Mutating an antibody Fv against a Leptospirillum UPF0235 protein

A helical tyrosine, met by several residues of the starting antibody's CDR-H3 loop, marked our site on UPF0235 protein Y981_03745 from Leptospirillum.

The target sequence: MSKPSEPFSSEGRVRIRVRPGKKKDVLLLSGEEFSADLSAPAREGAANDRLLRNLSYWLAWPVSNIRIEKGESSRLKTIAIRGMTGEEVRKRLLACVQDSSNKD

The starting Fv: VH: QVQLVQSGAEVKKPGSSVKVSCKASGGTLKNYAVSWVRQAPGQGLEYLGYIIMEVGTANYNEKFKGRVTITADKSTSTAYMELSSLRSEDTAVYYCARRDMRSPLSDRDFDVWGQGTMVTVSS VL: DVVMTQSPLSLPVTLGQPASISCRSSQSLEYSPGVSLLNWFQQRPGQSPRRLIYKASNRDSGVPDRFSGSGSGTDFTLKISRVEAEDVGVYYCMQSYGHLHTFGQGTKLEIK

Folding the sequences together gives this model.
Amino acid sequence: MSKPSEPFSSEGRVRIRVRPGKKKDVLLLSGEEFSADLSAPAREGAANDRLLRNLSYWLAWPVSNIRIEKGESSRLKTIAIRGMTGEEVRKRLLACVQDSSNKD
Amino acid sequence: QVQLVQSGAEVKKPGSSVKVSCKASGGTLKNYAVSWVRQAPGQGLEYLGYIIMEVGTANYNEKFKGRVTITADKSTSTAYMELSSLRSEDTAVYYCARRDMRSPLSDRDFDVWGQGTMVTVSS
Amino acid sequence: DVVMTQSPLSLPVTLGQPASISCRSSQSLEYSPGVSLLNWFQQRPGQSPRRLIYKASNRDSGVPDRFSGSGSGTDFTLKISRVEAEDVGVYYCMQSYGHLHTFGQGTKLEIK
């Protein structure tokens, strides 16, 4: 998909460490690092697809605007979100982090 | 148990605006969005938009963009929906419901609804 | 947009007989194998919607076991094994897979 040539379009970025093969899909924060536990198999394609679907849910944003920019074959990934600033991406993700004291 | 309590019924004239409140009691809306849904008499459910309570960011159904403003006061666990330039077609019951932002697998997604607020638009 | 389509839209049923409501989505709601993000709601006359089923087949607390949900992917069914008078109302499916939740048109269940 070609990127629109709009002079004012924003594209936010976030780094996420992916941990596949888990029982739950959970967004976690340790220090400044986001990590995502995924119940998908460790296989690259399955984990990547699940990550993008979870990000669409957590960000409440169309999955077509979310892509892995760097680290497609790596646990540490850089995600690009079209139409959302990096500050807004971070704010939305912080609202979704599973608190270790909040076991719901 | 968390309950969502909405403001009372309103009768409005065309061209005016209405602001409906949705307040949580018996719990918190941290990690939740509050979604707004309406139902015209004898009709189905129509999604208006939502607000992420912790952040205060709202997203809107494009059909209503420009006429709907959704806001939040997280200190009182209250969300608001304001609909402007009212028309007779906006006569409906307006509901709020919560959406768990932490997980799509949550059993707490649209599990709690407000009691509804009837808005009647008539001349 | 994920479009949700229910059938039938009107469902007259004799007391004590089974009822079946179909819901189809325009795209798969499968989140992981065996898990589909499809919800069922009951709206009794004059009341707010009440969730009955989440994740296609999980009954909410306090929902009678005569209600059951099944299906996966794009095709889902709500069944009532023995309809009771209190079951009168409108039933909605809703997808929670996409970034915006969307509803089916509703199925009005009436006792004939």
């Amino acid at each position: 998909m070609s990127k629109p040539s709009e002079p004012f379009s924003s594209e936010g970025r976030v780094r996420i460490r992916v941990r596949p093969g888990k029982k739950k899909d959970v967004l976690l924060l340790s220090g400044e690092e986001f990590s995502a536990d995924l119940s998908a198999p460790a296989r690259e394609g399955a984990a990547n697809d699940r990550l993008l679907r979870n990000l669409s849910y957590w960000l409440a944003w169309p999955v077509s605007n979310i892509r892995i920019e760097k680290g497609e074959s790596s646990r540490l990934k850089t995600i690009a979100i079209r139409g959302m600033t990096g500050e807004e991406v971070r704010k939305r993700l912080l609202a979704c982090v599973q608190d270790s004291s909040n076991k719901d | 148990q968390v309950q969502l309590v909405q403001s009372g019924a309103e009768v409005k004239k065309p061209g005016s605006s209405v602001k409906v409140s949705c307040k949580a009691s018996g719990g918190t809306l941290k990690n939740y969005a509050v979604s707004w849904v309406r139902q015209a008499p004898g009709q189905g459910l129509e999604y208006l938009g939502y607000i992420i309570m912790e952040v205060g960011t709202a997203n809107y159904n494009e059909k209503f963009k420009g006429r709907v403003t959704i806001t939040a006061d997280k200190s009182t666990s209250t969300a608001y929906m304001e609909l402007s330039s009212l028309r007779s077609e906006d006569t409906a019951v307006y509901y709020c419901a919560r959406r768990d932002m932490r997980s799509p697998l949550s059993d707490r997604d649209f599990d709690v609804w407000g009691q509804g607020t009837m808005v009647t638009v008539s001349s | 947009d994920v479009v949700m389509t229910q059938s039938p839209l009107s469902l007259p049923v004799t007391l004590g007989q089974p009822a079946s409501i179909s819901c189809r989505s325009s795209q798969s709601l499968e989140y992981s194998p065996g898990v589909s993000l499809l919800n069922w709601f009951q709206q009794r006359p004059g009341q707010s919607p009440r969730r009955l089923i989440y994740k296609a087949s999980n009954r909410d607390s306090g929902v009678p076991d005569r209600f059951s949900g099944s299906g996966s992917g794009t095709d889902f069914t709500l069944k009532i094994s023995r309809v009771e008078a209190e079951d009168v109302g409108v039933y909605y499916c809703m997808q929670s897979y996409g970034h915006l939740h969307t509803f089916g048109q509703g199925t009005k269940l009436e006792i004939k």

Every structure and binding change here was predicted by computation, and none was measured. Numbering runs sequentially along each chain. Antibody residues are labelled heavy or light, and all others belong to the target. Each round mutated the working design, the best so far, and was compared with it.

Round 1. Bearing heavy p.Arg102Tyr / light p.Tyr97Trp, the antibody was predicted to bind about as strongly as before. Heavy Tyr102 kept the arginine's backbone hydrogen bond to target Trp58 and its contact with Cys96, adding Val97 and Gln98. Light Trp97 still lay against Arg53 but lost the hydrogen bond to it. Gains and losses may have cancelled, and the starting design stayed.

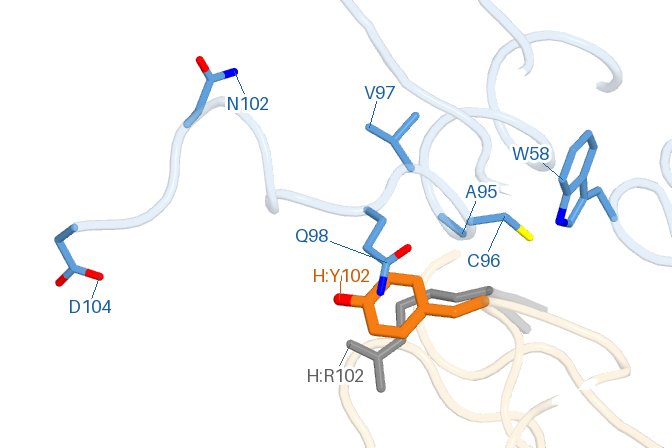
Heavy p.Arg102Tyr, with the old side chain gray, the new one orange, and target residues including Trp58 and Cys96 blue. Only one of the repeated predictions is pictured each time, with dashes for its possible hydrogen bonds; some don't hold up in repeat predictions, and the text doesn't count them.

Round 2. Carrying light p.Ser32Ile / light p.His99Trp, the antibody bound better in the model and became the working design. Light Ile32 rested against target Arg50, which serine had only grazed, while light Trp99 covered Ala60, Trp61 and Pro62, as histidine had. Both larger side chains plausibly buried more surface. Elsewhere, heavy Arg102 gained a salt bridge to Asp104.

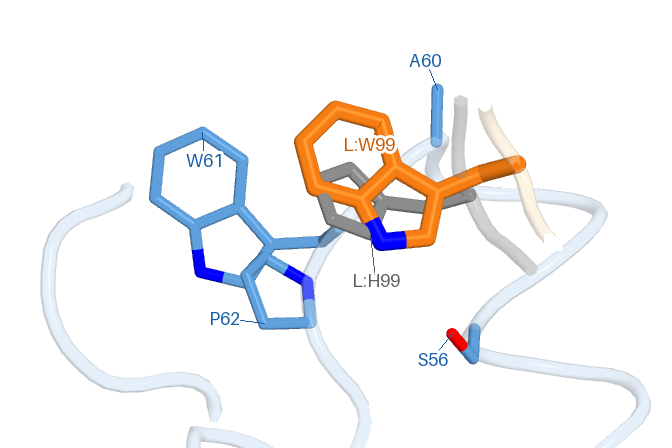
Light p.His99Trp beside target Ala60, Trp61 and Pro62.

Round 3. Heavy p.Lys30Gly / heavy p.Asn31Phe / light p.Tyr97Val made predicted binding worse and were dropped. Heavy Phe31 reached target Asn102, but its ring could not replace asparagine's hydrogen bond to the Ala95 backbone, a possible cost. The other two positions had made only glancing contacts.

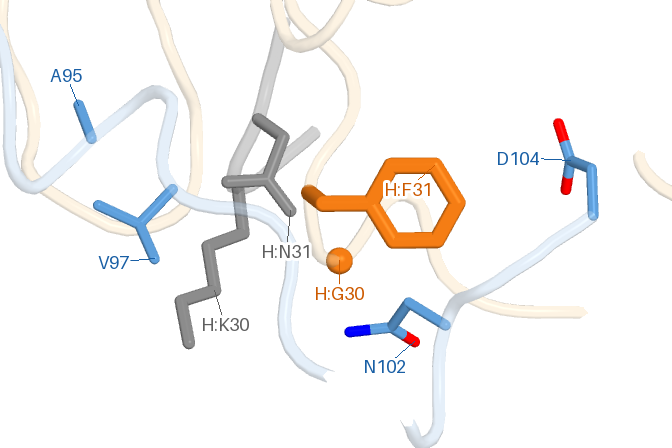
Heavy p.Lys30Gly / heavy p.Asn31Phe near target Ala95 and Asn102.

Round 4. Heavy p.Glu54Gln / light p.Gly98Asp / light p.Trp99His greatly weakened computed binding and were discarded. Heavy Gln54 still met target Ala95, and light Asp98 found no steady partner. Light His99 merely brushed Ala60 where tryptophan had covered a patch, suggesting that the larger ring mattered.

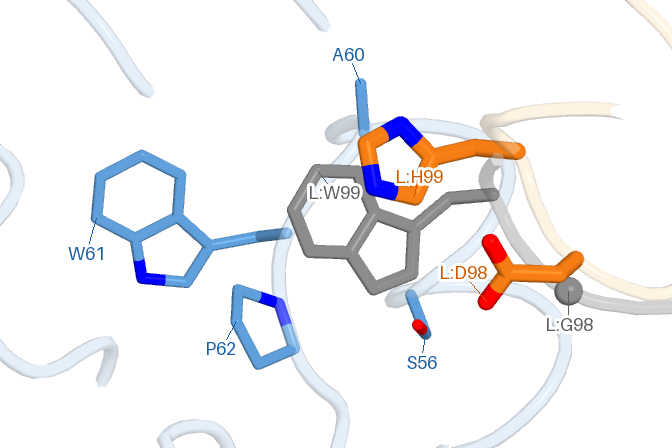
Light p.Gly98Asp / light p.Trp99His with target Ala60, Trp61 and Pro62.

Round 5. With heavy p.Met101Leu / heavy p.Arg102Met / light p.Glu30Gln in place, the target was predicted to be held less well, so the working design stood. Both heavy positions lost their close packing against target Cys96, and uncharged heavy Met102 gave up the Asp104 salt bridge. These losses probably counted for more than light Glu30's faint contact with Arg53, which also went.

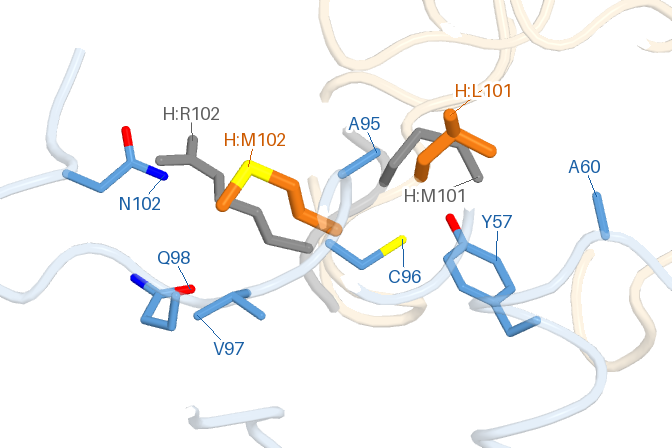
Heavy p.Met101Leu / heavy p.Arg102Met around target Tyr57, Cys96 and Gln98.

Round 6. Heavy p.Arg99His / heavy p.Asp100Asn / heavy p.Pro104Leu were expected to make a far looser binder and were set aside. All three original residues had touched target Tyr57: the arginine lightly, the aspartate through its backbone and the proline by packing. No reliable pose emerged, so a disturbed loop shape was only a guess.

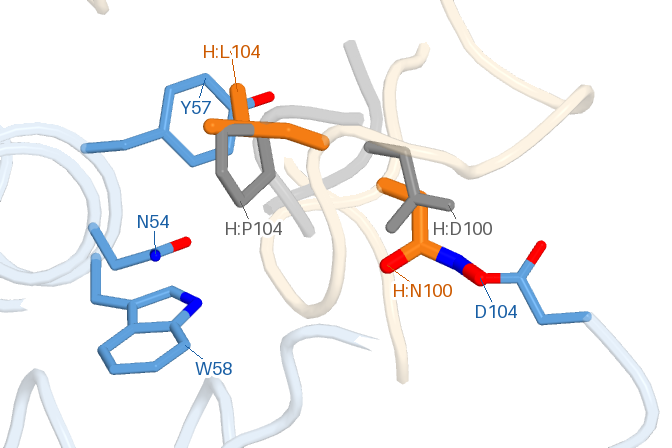
Heavy p.Asp100Asn / heavy p.Pro104Leu with target Asn54, Tyr57 and Trp58.

Round 7. Bearing heavy p.Ser103Val / light p.Tyr97Pro, the antibody was predicted to bind more strongly, and both mutations went forward. Heavy Val103 traded serine's hydrogen bond to the target Asp25 backbone for one between its own backbone and Tyr57. Light Pro97 let go of a marginal contact with Arg53. The pose shifted, bringing heavy Ile52 against Arg92 and heavy Thr57 against Glu88, so the benefit may have been indirect.

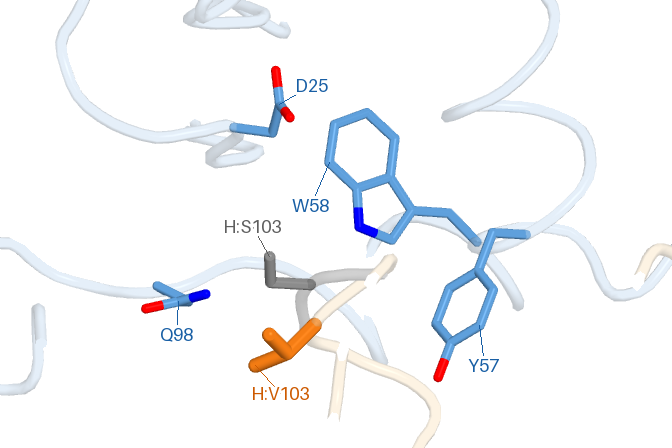
Heavy p.Ser103Val near target Asp25, Tyr57 and Trp58.

Round 8. Carrying heavy p.Tyr50Leu / heavy p.Val55Tyr / heavy p.Met101Leu, the antibody bound far worse in the model and was dropped. Heavy Tyr55 extended its reach from target Lys91 to Leu94 and Ala95. However, heavy Leu50, lacking a hydroxyl, lost hydrogen bonds to Arg92 and the Ala60 backbone, and heavy Leu101 again only skimmed Cys96. The added packing apparently could not compensate.

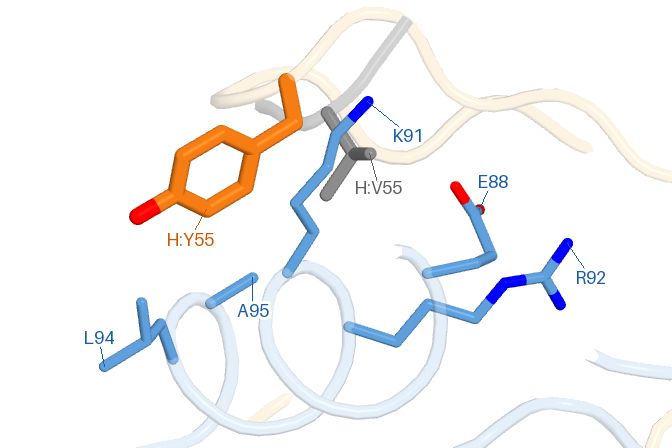
Heavy p.Val55Tyr beside target Lys91, Leu94 and Ala95.

Round 9. Heavy p.Thr57Arg / heavy p.Arg99Lys / heavy p.Val103Ser made predicted binding better, giving a new working design. Heavy Arg57 replaced a hydrogen bond to target Glu88 with a salt bridge, a plausible gain despite lying against positively charged Arg92. Heavy Lys99 kept the packing on Tyr57 but not the hydrogen bond, and the restored heavy Ser103 bonded to the Asp25 backbone again. As the pose shifted, heavy Arg108 formed a salt bridge with Asp104.

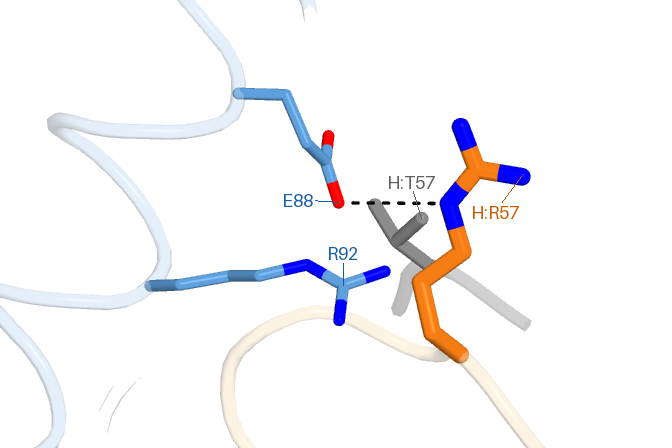
Heavy p.Thr57Arg with target Glu88 and Arg92.

Round 10. Heavy p.Val55Trp / heavy p.Lys99Trp / light p.Trp99Lys sharply weakened computed binding and were rejected. Heavy Val55 had rested on target Lys91 and Arg92, and both other residues on Tyr57. Crowding or the loss of the light tryptophan could have been responsible, but the pose was too uncertain to tell.

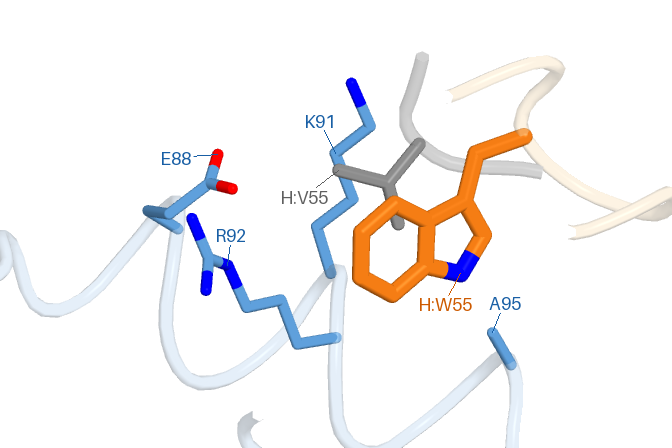
Heavy p.Val55Trp with target Lys91, Arg92 and Ala95.

Round 11. With heavy p.Lys30Phe / light p.Trp99Ile in place, the modelled hold on the target was weaker, and neither was kept. Heavy Phe30 exchanged a faint contact with target Ala95 for packing against Asn102. Light Trp99 had covered Tyr57 and Ala60 and hydrogen-bonded to the Tyr57 backbone, whereas isoleucine, smaller and without a side-chain donor, just grazed Trp61 and Pro62. Heavy Met101 also lost its packing.

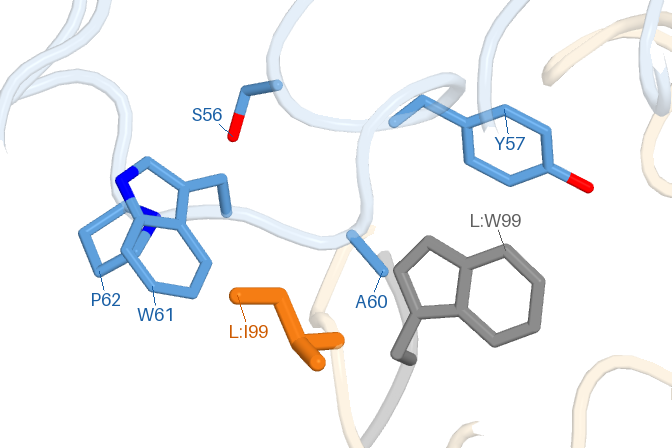
Light p.Trp99Ile near target Tyr57, Ala60, Trp61 and Pro62.

Round 12. Heavy p.Ile52Asn / heavy p.Arg108Tyr / light p.Trp99Met were expected to give a much looser binder and were discarded. In a shifted pose, heavy Asn52 bonded to the target backbone at Ala95 and Val97, and light Met99 lay against Tyr57, Trp58 and Cys96. But heavy Tyr108 lost the Asp104 salt bridge and heavy Glu54 approached Asp99, so poorer charge pairing may have outweighed the new contacts.

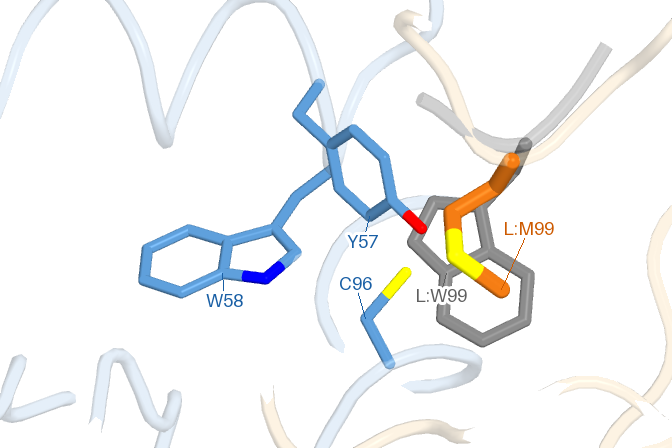
Light p.Trp99Met with target Tyr57, Trp58 and Cys96, the old antibody laid onto the new pose.

Round 13. Bearing heavy p.Lys99Leu / heavy p.Arg102Asn / light p.Ile32Asp, the antibody was predicted to bind far less strongly and was set aside. It adopted a different pose, with heavy Asn102 bonding to target Ser64 and Arg82 instead of Trp58. Heavy Leu99 left Tyr57, and light Asp32, despite its complementary charge, lost isoleucine's contact with Arg50.

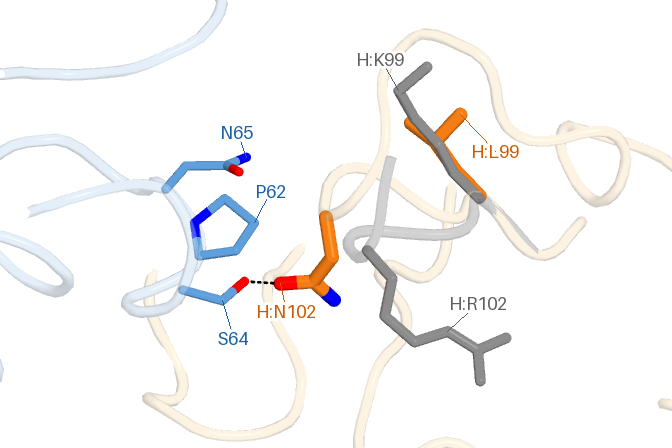
Heavy p.Lys99Leu / heavy p.Arg102Asn with target Pro62, Ser64 and Asn65, the old antibody laid onto the new pose.

Round 14. Carrying heavy p.Met101Ile / heavy p.Arg102Thr, the antibody bound worse in the model, and the working design stayed. Heavy Ile101 preserved the contacts with target Ala95 and Cys96. Heavy Thr102 kept the backbone bond to Trp58 but no longer packed against Cys96, perhaps being too short. Heavy Arg108 also lost its salt bridge.

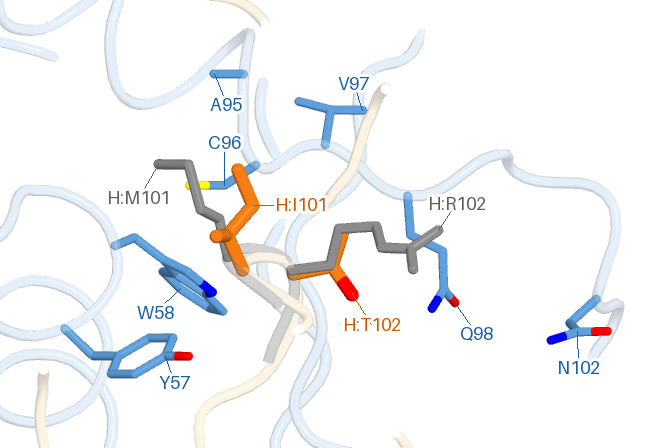
Heavy p.Met101Ile / heavy p.Arg102Thr around target Trp58, Ala95, Cys96 and Gln98.

Round 15. Heavy p.Arg57Ile / light p.Tyr31Phe / light p.Trp99Gln made predicted binding far worse and were dropped. Heavy Ile57 lost the salt bridge to target Glu88, light Phe31 the hydrogen bonds to Arg53 and Asn54, and light Gln99 the hold on Tyr57. All three still lay against the target, suggesting that packing alone could not replace polar bonds.

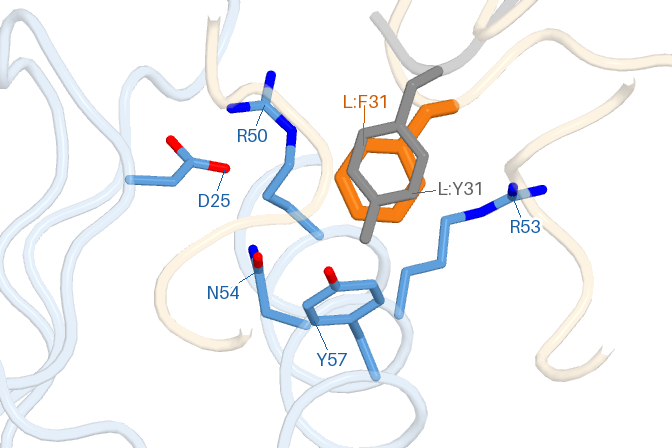
Light p.Tyr31Phe beside target Arg50, Arg53 and Asn54.

Round 16. Heavy p.Leu105Ile / heavy p.Arg108Lys / light p.Gly98Arg greatly weakened computed binding and were not kept. Heavy Ile105 lost contact with target Asp25, heavy Lys108 lost Asp104 despite keeping the charge, and light Arg98 found no steady partner. Side-chain shape and reach appeared to matter even in conservative mutations.

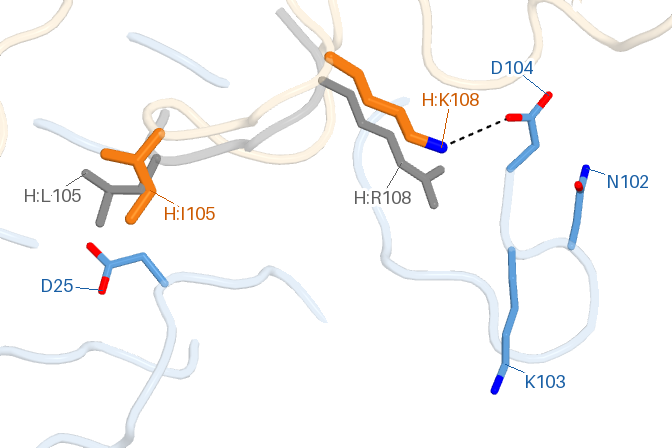
Heavy p.Leu105Ile / heavy p.Arg108Lys with target Asp25 and Asp104.

The best design was therefore that of round 9, predicted to bind far better than the start, with a confidently modelled interface. It carried heavy p.Thr57Arg / heavy p.Arg99Lys / light p.Ser32Ile / light p.Tyr97Pro / light p.His99Trp.

Its sequence: VH: QVQLVQSGAEVKKPGSSVKVSCKASGGTLKNYAVSWVRQAPGQGLEYLGYIIMEVGRANYNEKFKGRVTITADKSTSTAYMELSSLRSEDTAVYYCARKDMRSPLSDRDFDVWGQGTMVTVSS VL: DVVMTQSPLSLPVTLGQPASISCRSSQSLEYIPGVSLLNWFQQRPGQSPRRLIYKASNRDSGVPDRFSGSGSGTDFTLKISRVEAEDVGVYYCMQSPGWLHTFGQGTKLEIK

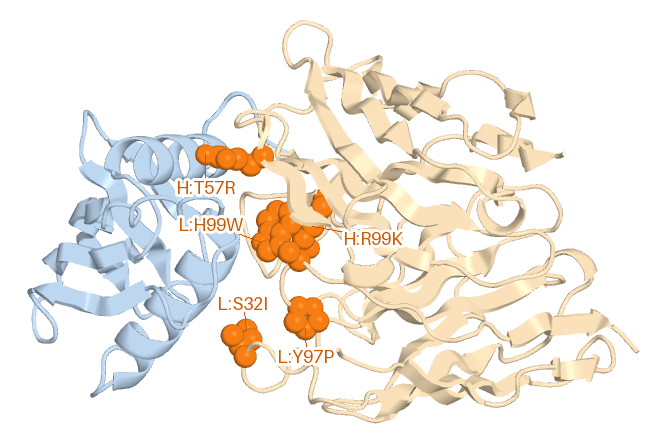
The final complex, with the target pale blue, the antibody pale orange and side chains differing from the start as orange spheres.

So what did this target want? Mutations always came in groups, so each preference is an inference. Around target Tyr57, the predictions favored packing from heavy Lys99, heavy Pro104 and light Trp99, whose broad ring could also donate a hydrogen bond. At Cys96 they favored heavy Met101 and a large side chain at heavy 102, arginine or perhaps tyrosine. Along Arg50, Arg53 and Asn54, they favored nonpolar light Ile32 and hydroxyl-bearing light Tyr31. Acidic Glu88 and Asp104 were best met by heavy Arg57 and heavy Arg108.

The predictions argued against replacing light Trp99, putting leucine at heavy 101, shortening heavy 102, assuming lysine could stand in at heavy 108, and trading the interface's polar bonds for extra bulk.